# Fitting a helical minibinder to a charged β-sheet

A β-sheet surface that mixes acidic, basic and hydrophobic side chains poses a chemical problem. A binder has to cover the nonpolar patches, yet every charge it buries along the way loses water and needs a new partner. Our example is the LytR/CpsA/Psr regulator C-terminal domain-containing protein from Streptomyces, and the binder is a 68-residue helical miniprotein.

Target sequence, possibly one domain of the protein: MNDSGKNDPLPVKSRSQAEQQARELVGSLAGQYSLKVDEKTVDKEFRDCLGKDHERAHDGRFDLSYSVRAKLPGDEHGKALRAMRKKLEASGYKVSGYREDPSDALMDARGGADGLFVSVESYLPPTDLVFSVKTPCFLPPGTPQEQLSAPAPASAPAAVPTASALAAGAPGRFPGNPFG

Starting binder: MRERIYRRLKRNFERVRRLVREYVALDDYEFLFFRFQVQLRHVEPESLEARARKYERQFDDLEERIRR

A model of the two together, with the target as the first chain:
């Protein structure tokens, strides 16, 4: 059976455990520059993971995207990213896209062991840093992992309300309504 | 201004979405889109254009990777 790992055991975490993992990574990075994250700015999105051949499962598997901001004047963003980069690389992360532009700092990093992806970037105008984390796919505790055997049958291309139709234009997806 | 920039970004989003054919590229796309939505949530009007240009470049880069 040439499954390319599609049925390898998924790591198990609840939604709250995944959120805690993301929060802890951000807190560790923010601590490298004594930043306090503004918890009121947390955004999170849980999504169903698909298999490599677009298979759908009904076992509740998910990934998490998580973000939060911390106030920091833009002229300090480069120093903060240097400190965080050192911590990330010491923890086995591979950094990419790194820049310390005073008006537009950016760093992406992918973890080896934990599978996390983190991005730290300037909010514009540069009065904040934004931390964003994406987790790997997790299986919730207590649910047997579904075996993916073949690609899901092609569904009708109707506007399924998943990522394609709502993400681009649904006003309710943006806090504060982009029109007002 | 917000409405015009929103429509411009929506066109870029729809362009890349139509080109998404591989789930490796899809994961990158969805995380980029999530970050973009975050950047829009507390937008000061004077920074909206700069944010739109930043993400338009990133969508262009993703589109090139998808086409390979």
């Amino acid at each position: 059976m040439n499954d390319s790992g599609k049925n390898d055991p998924l790591p198990v975490k609840s939604r709250s455990q995944a959120e805690q993992q993301a929060r802890e990574l951000v807190g560790s990075l923010a601590g490298q520059y004594s930043l306090k994250v503004d918890e009121k700015t947390v955004d999170k999105e849980f999504r169903d993971c698909l298999g490599k051949d677009h298979e759908r499962a009904h076992d509740g598997r998910f990934d998490l995207s998580y973000s939060v901001r911390a106030k920091l004047p833009g002229d300090e963003h480069g120093k903060a990213l240097r400190a965080m980069r050192k911590k990330l690389e010491a923890s086995g992360y591979k950094v990419s896209g790194y820049r310390e532009d005073p008006s537009d700092a950016l760093m992406d990093a992918r973890g080896g062991a934990d599978g996390l992806f983190v991005s730290v970037e300037s909010y514009l105008p540069p009065t904040d840093l934004v931390f964003s984390v994406k987790t790997p796919c997790f299986l919730p505790p207590g649910t047997p992992q579904e075996q993916l055997s073949a690609p899901a049958p092609a569904s009708a291309p109707a506007a399924v309300p998943t990522a394609s139709a709502l993400a681009a234009g649904a006003p309710g997806r943006f806090p504060g309504n982009p029109f007002g | 201004m917000r409405e015009r920039i929103y429509r411009r970004l929506k066109r870029n989003f729809e362009r890349v979405r139509r080109l998404v054919r591989e789930y490796v590229a899809l994961d990158d796309y969805e995380f980029l889109f999530f970050r973009f939505q975050v950047q829009l949530r507390h937008v000061e009007p004077e920074s909206l254009e700069a944010r739109a240009r930043k993400y338009e470049r990133q969508f262009d880069d993703l589109e090139e990777r998808i086409r390979r």

At the start, binder helix 2 lays F31, F34 and V38 on the target's strands and forms salt bridges around them, while helix 3 reaches the loop holding target L124. We compare each mutant with the working design, meaning the best one so far. All structures and changes in binding are computed predictions, and none is confirmed by measurement.

## 1. Y6M

The Y6M mutant is expected to bind on par with the starting design. In binder helix 1, Y6 rests against P178 and F179 near the end of the target sequence, whereas methionine finds no lasting partner. The binder shifts, bringing its F31 against target S119 and its Q58 against target L106, which may offset the loss. We keep Y6.

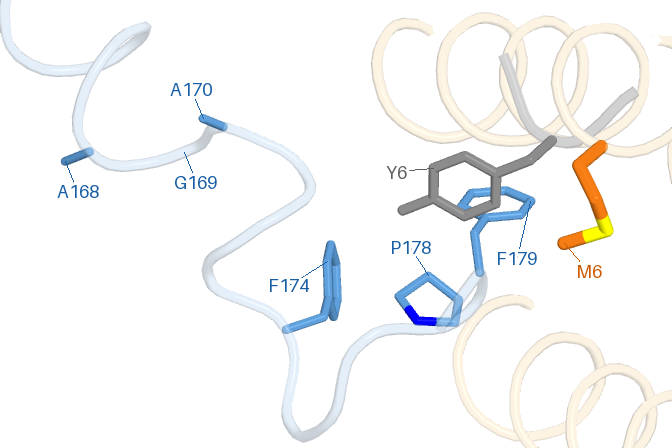
Y6M near target F174, P178 and F179, with the old side chain in gray, the new one in orange and target residues in blue. Each close-up shows one of several predicted models, with close polar atoms joined by dashes; only those that persist from model to model count as bonds in the text.

## 2. V38R

Assessed for binding to the target, V38R is predicted to be far weaker than the working design. V38, in binder helix 2, sits against target D43 and S67. Arginine might seem a natural partner for that aspartate, but the mutant has no reliably modelled binding position. A long, charged side chain probably fits poorly so close to the sheet, and valine stays.

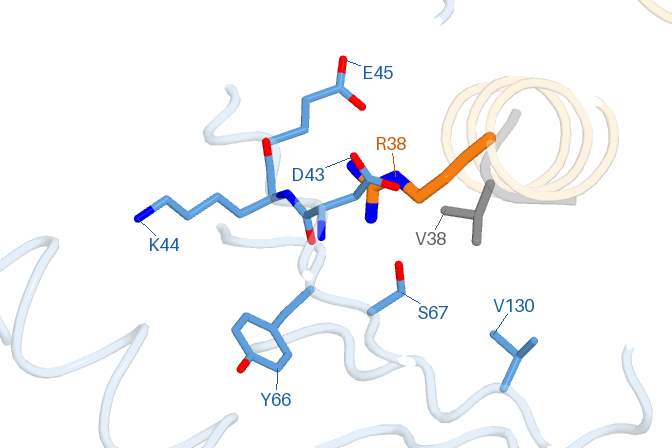
V38R laid onto the earlier design's pose, with target D43, E45, S67 and V130.

## 3. Y55H

With Y55H, the predicted interaction suffers greatly. Y55 of binder helix 3 has no persistent target contact at this stage, and the mutant cannot be placed with confidence, so the contacts do not explain the loss. We retain tyrosine.

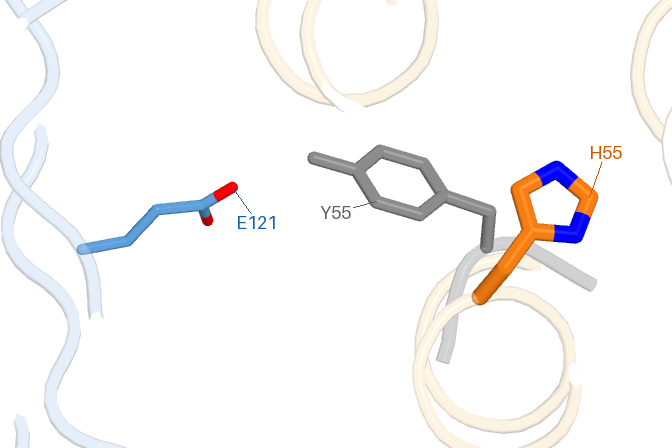
Y55H beside target E121.

## 4. F13P/L40A

If F13P/L40A is made, the binder is expected to bind far worse. Neither original residue holds on to the target, and the mutant complex is uncertain. Proline can break helix 1, and alanine may leave a gap in the packing of helix 2, so damage to the binder's fold is plausible. We cannot apportion blame, and neither mutation is kept.

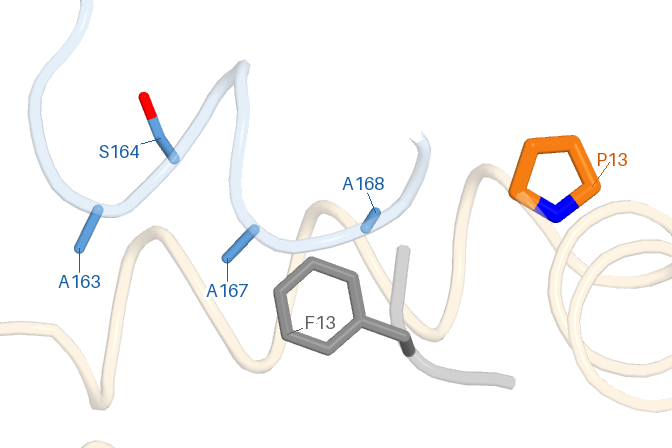
F13P superimposed on the earlier design's pose, with target A163, S164, A167 and A168.

## 5. E30W

The forecast for E30W is little change in affinity. In binder helix 2, E30 forms a salt bridge with target R47. Tryptophan gives up that charge pair but lies against target R47 and P161. As the binder shifts, its D27 pairs with target R47 and K134 and its Y23 meets target K52. A neighbouring acid may thus stand in for the lost one. We continue with E30.

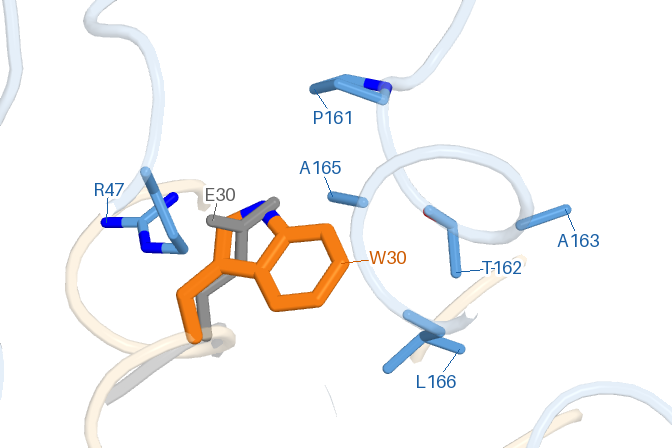
E30W with target R47, P161 and nearby residues.

## 6. A50V

The A50V mutant is predicted to show far weaker binding than the working design. A50, in binder helix 3, only grazes target L124, and with valine no trustworthy arrangement of the complex emerges. Valine's β-branched shape may suit this helical position poorly, although so slight a contact cannot establish the cause. Alanine remains.

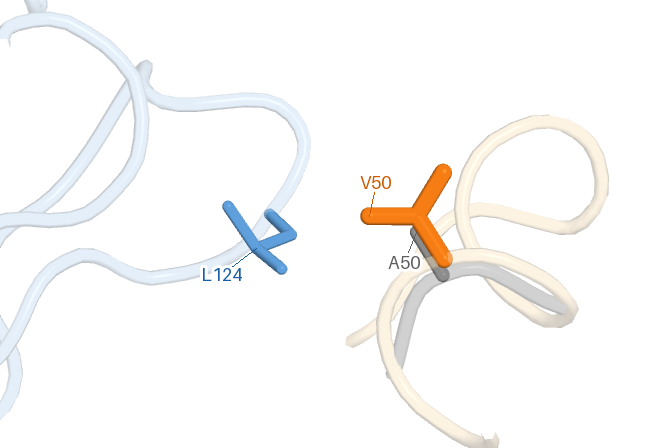
A50V laid onto the earlier design's pose, next to target L124.

## 7. Y23E/A50E

In computed binding, Y23E/A50E is about as strong as the working design. Position 23 of binder helix 2 goes from no regular contact to brushing target K52, while position 50 loses its light touch on target L124. The binder moves, and its R41 no longer lies against target D43. Glutamate is tolerated at 50 in this pair, so size alone probably does not explain the valine result. Neither mutation is carried forward.

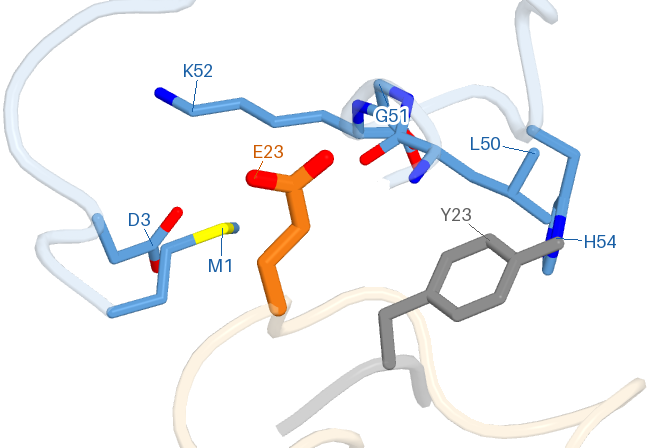
Y23E near target L50, G51, K52 and H54.

## 8. R2V/V43M

The modelled interaction suffers with R2V/V43M. Binder R2, in helix 1, only skims target P178, and binder V43, in a loop, only skims target Y123. The mutant's placement is uncertain, and these marginal contacts do not tell us which mutation matters. We set both aside.

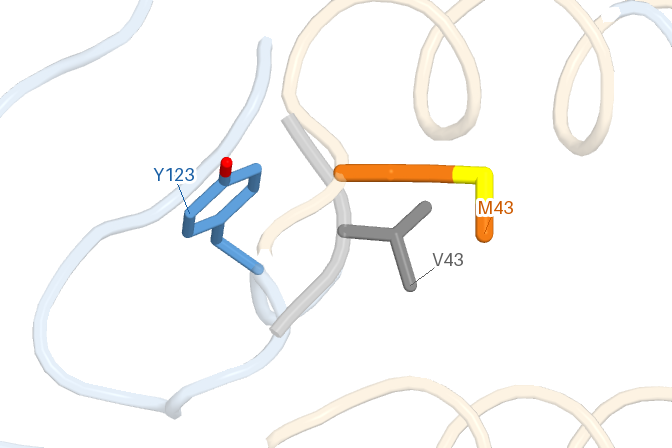
V43M beside target Y123.

## 9. S47Y/R51L

If we make S47Y/R51L, the binder is predicted to bind far better. Both positions lie in binder helix 3. S47 has no lasting contact, whereas tyrosine covers target L124 and P125. Leucine at 51 gives up arginine's hydrogen bond to the backbone of target L124 but still nestles against that residue.

The binder also resettles: its F31 gains target V118 and S119, while its F34 leaves target D43 and E45. Matching a nonpolar loop with hydrophobic side chains is a likely source of the gain, though neither mutation can be credited alone. This mutant becomes the working design.

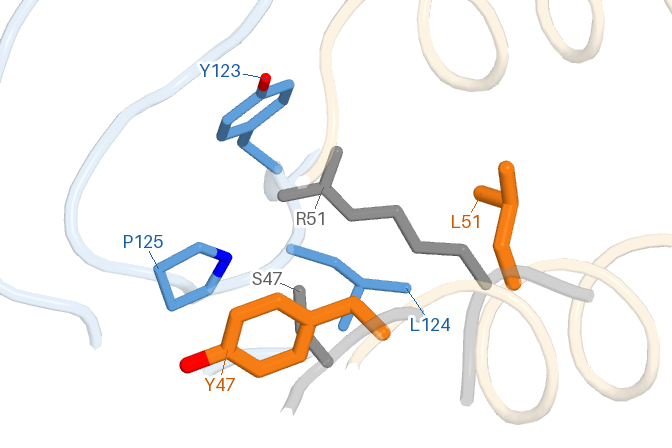
S47Y and R51L with target Y123, L124 and P125.

## 10. Q39H

For Q39H, the prediction points to roughly unchanged affinity. Q39 of binder helix 2 now hydrogen-bonds to target E121 and leans on target Y123, and histidine keeps only the latter contact. Binder H42 loses a backbone hydrogen bond to target Y123, while binder K54 gains a salt bridge with target D104. Such exchanges appear to balance, and Q39 stays.

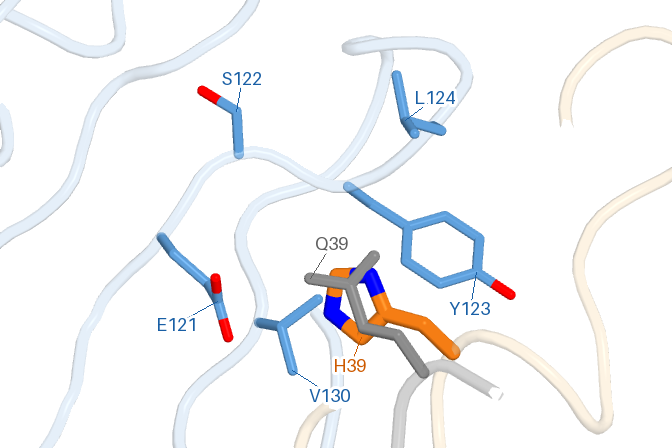
Q39H with target E121, S122, Y123, L124 and V130.

## 11. Y55R

The Y55R mutant is expected to show weaker binding than the working design. In the current pose, binder Y55 hydrogen-bonds to target E121, and arginine turns this into a salt bridge. However, the binder shifts, its F31 losing target V118 and S119 and its D27 losing target F117. The new charge pair apparently does not repay the lost packing. Together with Y55H, this suggests that tyrosine helps seat the binder, so we keep it.

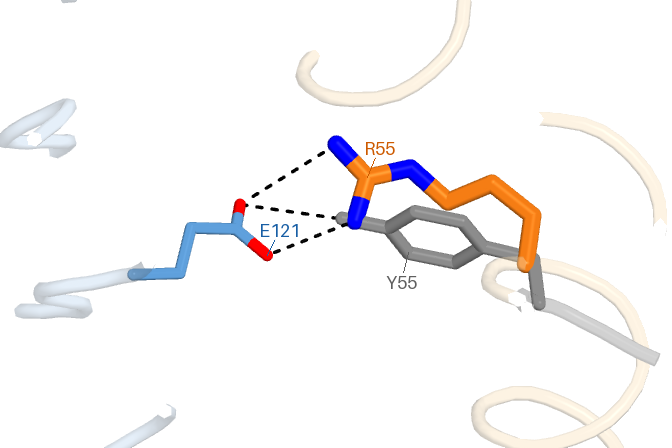
Y55R beside target E121.

## 12. R41K/Y47I

When target binding is computed for R41K/Y47I, it comes out about level with the working design. Lysine in binder helix 2 preserves the salt bridge to target D43. Isoleucine at 47 still meets target L124 but no longer reaches P125. Each replacement retains a basic feature, positive charge or hydrophobic surface, which may explain the tolerance. The working design is unchanged.

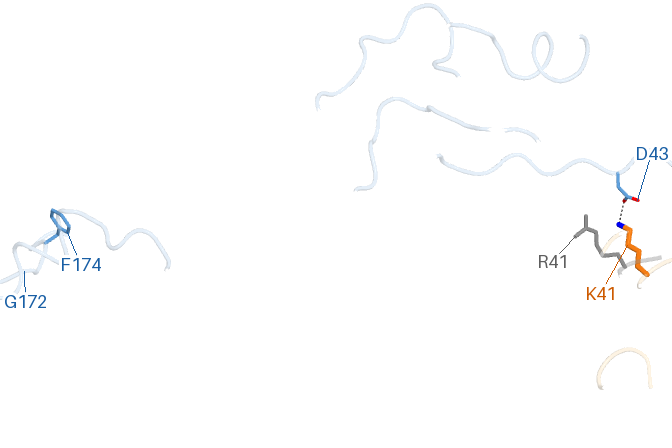
R41K with target D43, G172 and F174.

## 13. V38F

The predicted interaction is essentially unaffected by V38F. Binder V38 touches target S67 in this design, and phenylalanine extends to target D43, V68 and V130 as well. Among other changes, binder H42 loses its hydrogen bond to target D43 and binder F31 loses target V118. There is evidently room for a ring, which suggests that arginine's earlier difficulty involves more than bulk. We stay with valine.

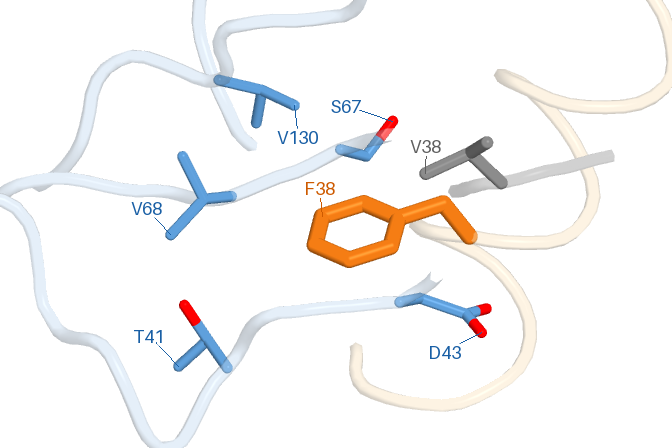
V38F among target T41, D43, S67, V68 and V130.

## 14. D28E/K54R

If D28E/K54R is introduced, the binder is expected to bind better. In binder helix 2, position 28 trades a salt bridge with target R110 for contact with target F117, while binder V24 settles against R110.

In helix 3, K54 pairs with target E121 and hydrogen-bonds to the backbone of target S122. Arginine instead pairs with target D104, bonds to the backbones of both S103 and S122, and lies against D104 and L124. Its broad guanidinium group seems well suited to linking these target segments, though the two mutations are not separated here. Both enter the working design.

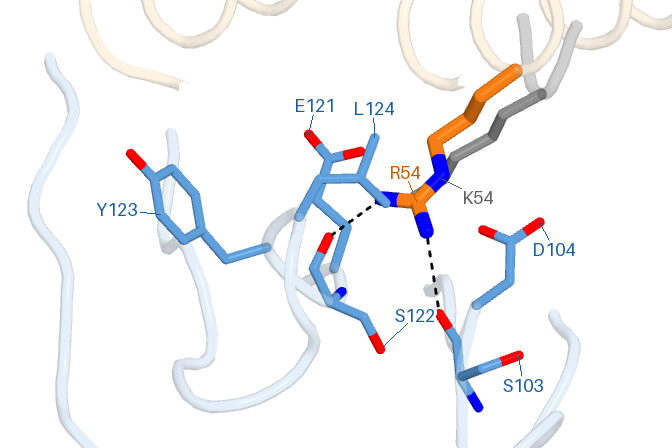
K54R with target S103, D104, E121, S122 and L124.

## 15. Y23P

Y23P is flagged as a predicted gain in affinity. Binder Y23 now rests on target G51 and K52 and hydrogen-bonds to the K52 backbone, while proline makes no sustained contact. The contacts therefore do not explain the gain. Proline is often comfortable near the start of a helix and might steady helix 2, but that is conjecture. We carry P23 forward.

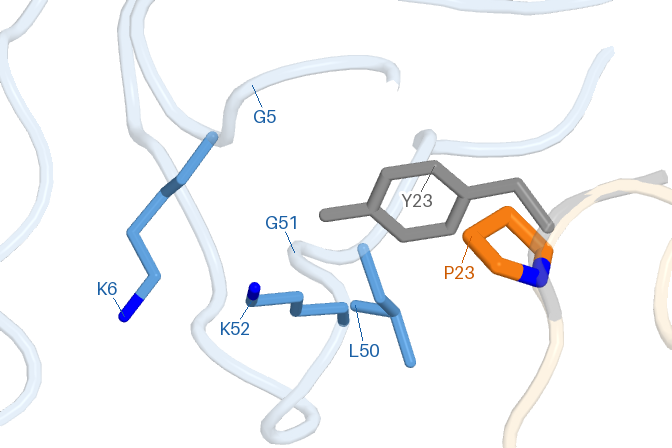
Y23P near target L50, G51 and K52.

## 16. R57S

The R57S mutant is predicted to bind on par with the working design. R57, in binder helix 3, forms a salt bridge with target D104 but also sits near the positive charge of target R99. Serine removes both the attraction and the repulsion, and the two may cancel. R57 is retained.

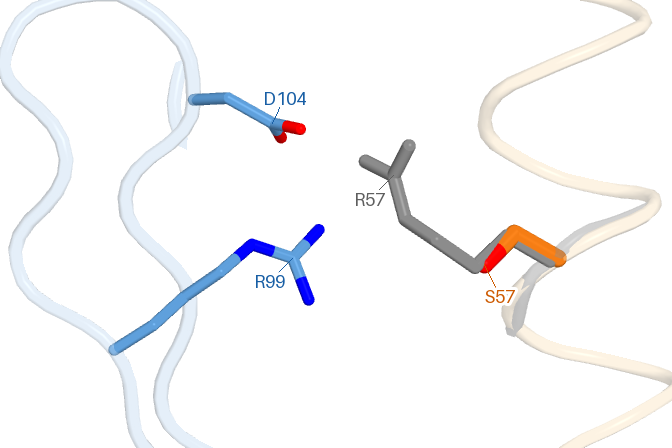
R57S with target R99 and D104.

## 17. Q39N/R54Y

Assessed against the target, Q39N/R54Y is predicted to bind far less strongly than the working design. Binder position 39 exchanges contact with target Y123 for a hydrogen bond to target E121. Tyrosine at 54 loses arginine's salt bridge and backbone hydrogen bonds, and merely brushes target R99, L106 and E121. The binder shifts, and its R57 also parts from target D104. Losing this polar network is a plausible cause, although Q39N may contribute. Neither mutation is kept.

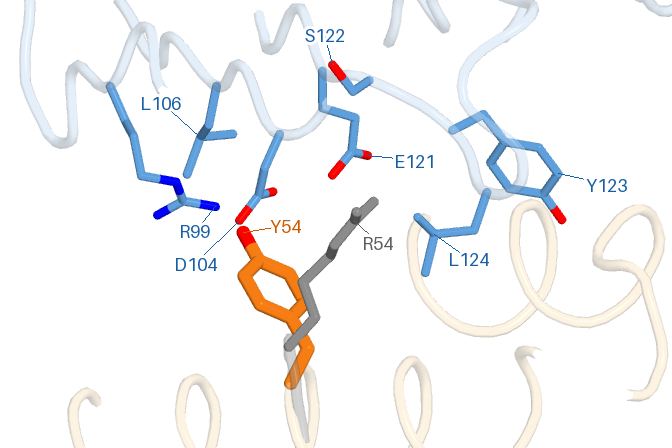
R54Y with target R99, D104, L106, E121 and S122.

## 18. R54M/Q58I

The computed interaction suffers severely with R54M/Q58I. In binder helix 3, methionine still touches target L124 but cannot replace arginine's polar bonds, and isoleucine loses the contact of Q58 with target L106. The pose shifts as well. This again suggests that R54 matters, with the caution that a second mutation accompanies it each time. We keep R54 and Q58.

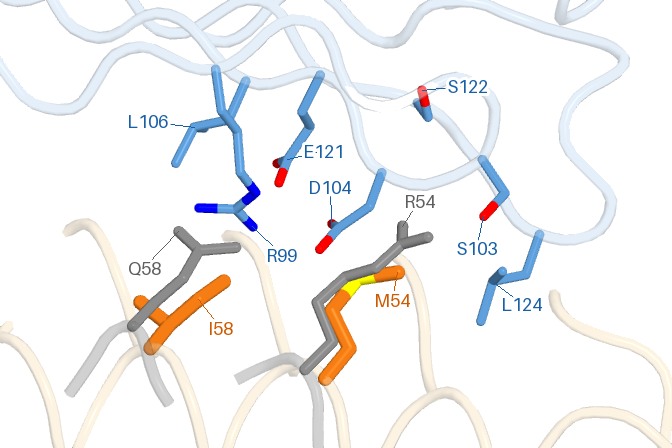
R54M and Q58I with target S103, D104, L106, S122 and L124.

## What this target asks of a binder

The best design overall is mutant 15, which carries Y23P/D28E/S47Y/R51L/K54R. It is predicted to bind far better than the start, and its interface is modelled with confidence.

Final sequence: MRERIYRRLKRNFERVRRLVREPVALDEYEFLFFRFQVQLRHVEPEYLEALARRYERQFDDLEERIRR

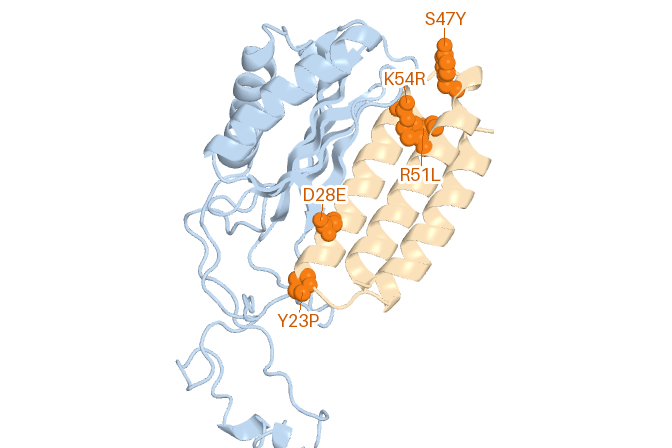
The whole final complex, with the target in pale blue, the binder in pale orange and side chains that differ from the start as orange spheres.

The predictions favor a hydrophobic stripe on binder helix 2. Its F31 covers target F117, V118, S119 and S132 through K134, its F34 lies over target E45 and S65 through S67, and position 38 accepts valine or phenylalanine. Complementary charges border this stripe: binder R35 meets target D108 and E121, binder E30 meets target R47 and K134, and arginine or lysine at 41 meets target D43. Binder F31, F34 and R35 are never mutated, so their importance is inferred from contacts alone.

On binder helix 3, the predictions favor hydrophobic side chains at 47 and 51 against the target's L124 loop, arginine at 54 to engage target D104 and nearby backbone, and tyrosine at 55 facing target E121. Away from that helix, they favor proline at 23, and glutamate at 28 in company with R54.

They disfavor arginine at binder position 38, valine at 50, histidine or arginine at 55, and both double mutations that remove R54. The losses with F13P/L40A and R2V/V43M add a warning that residues with little or no target contact are not necessarily free to change.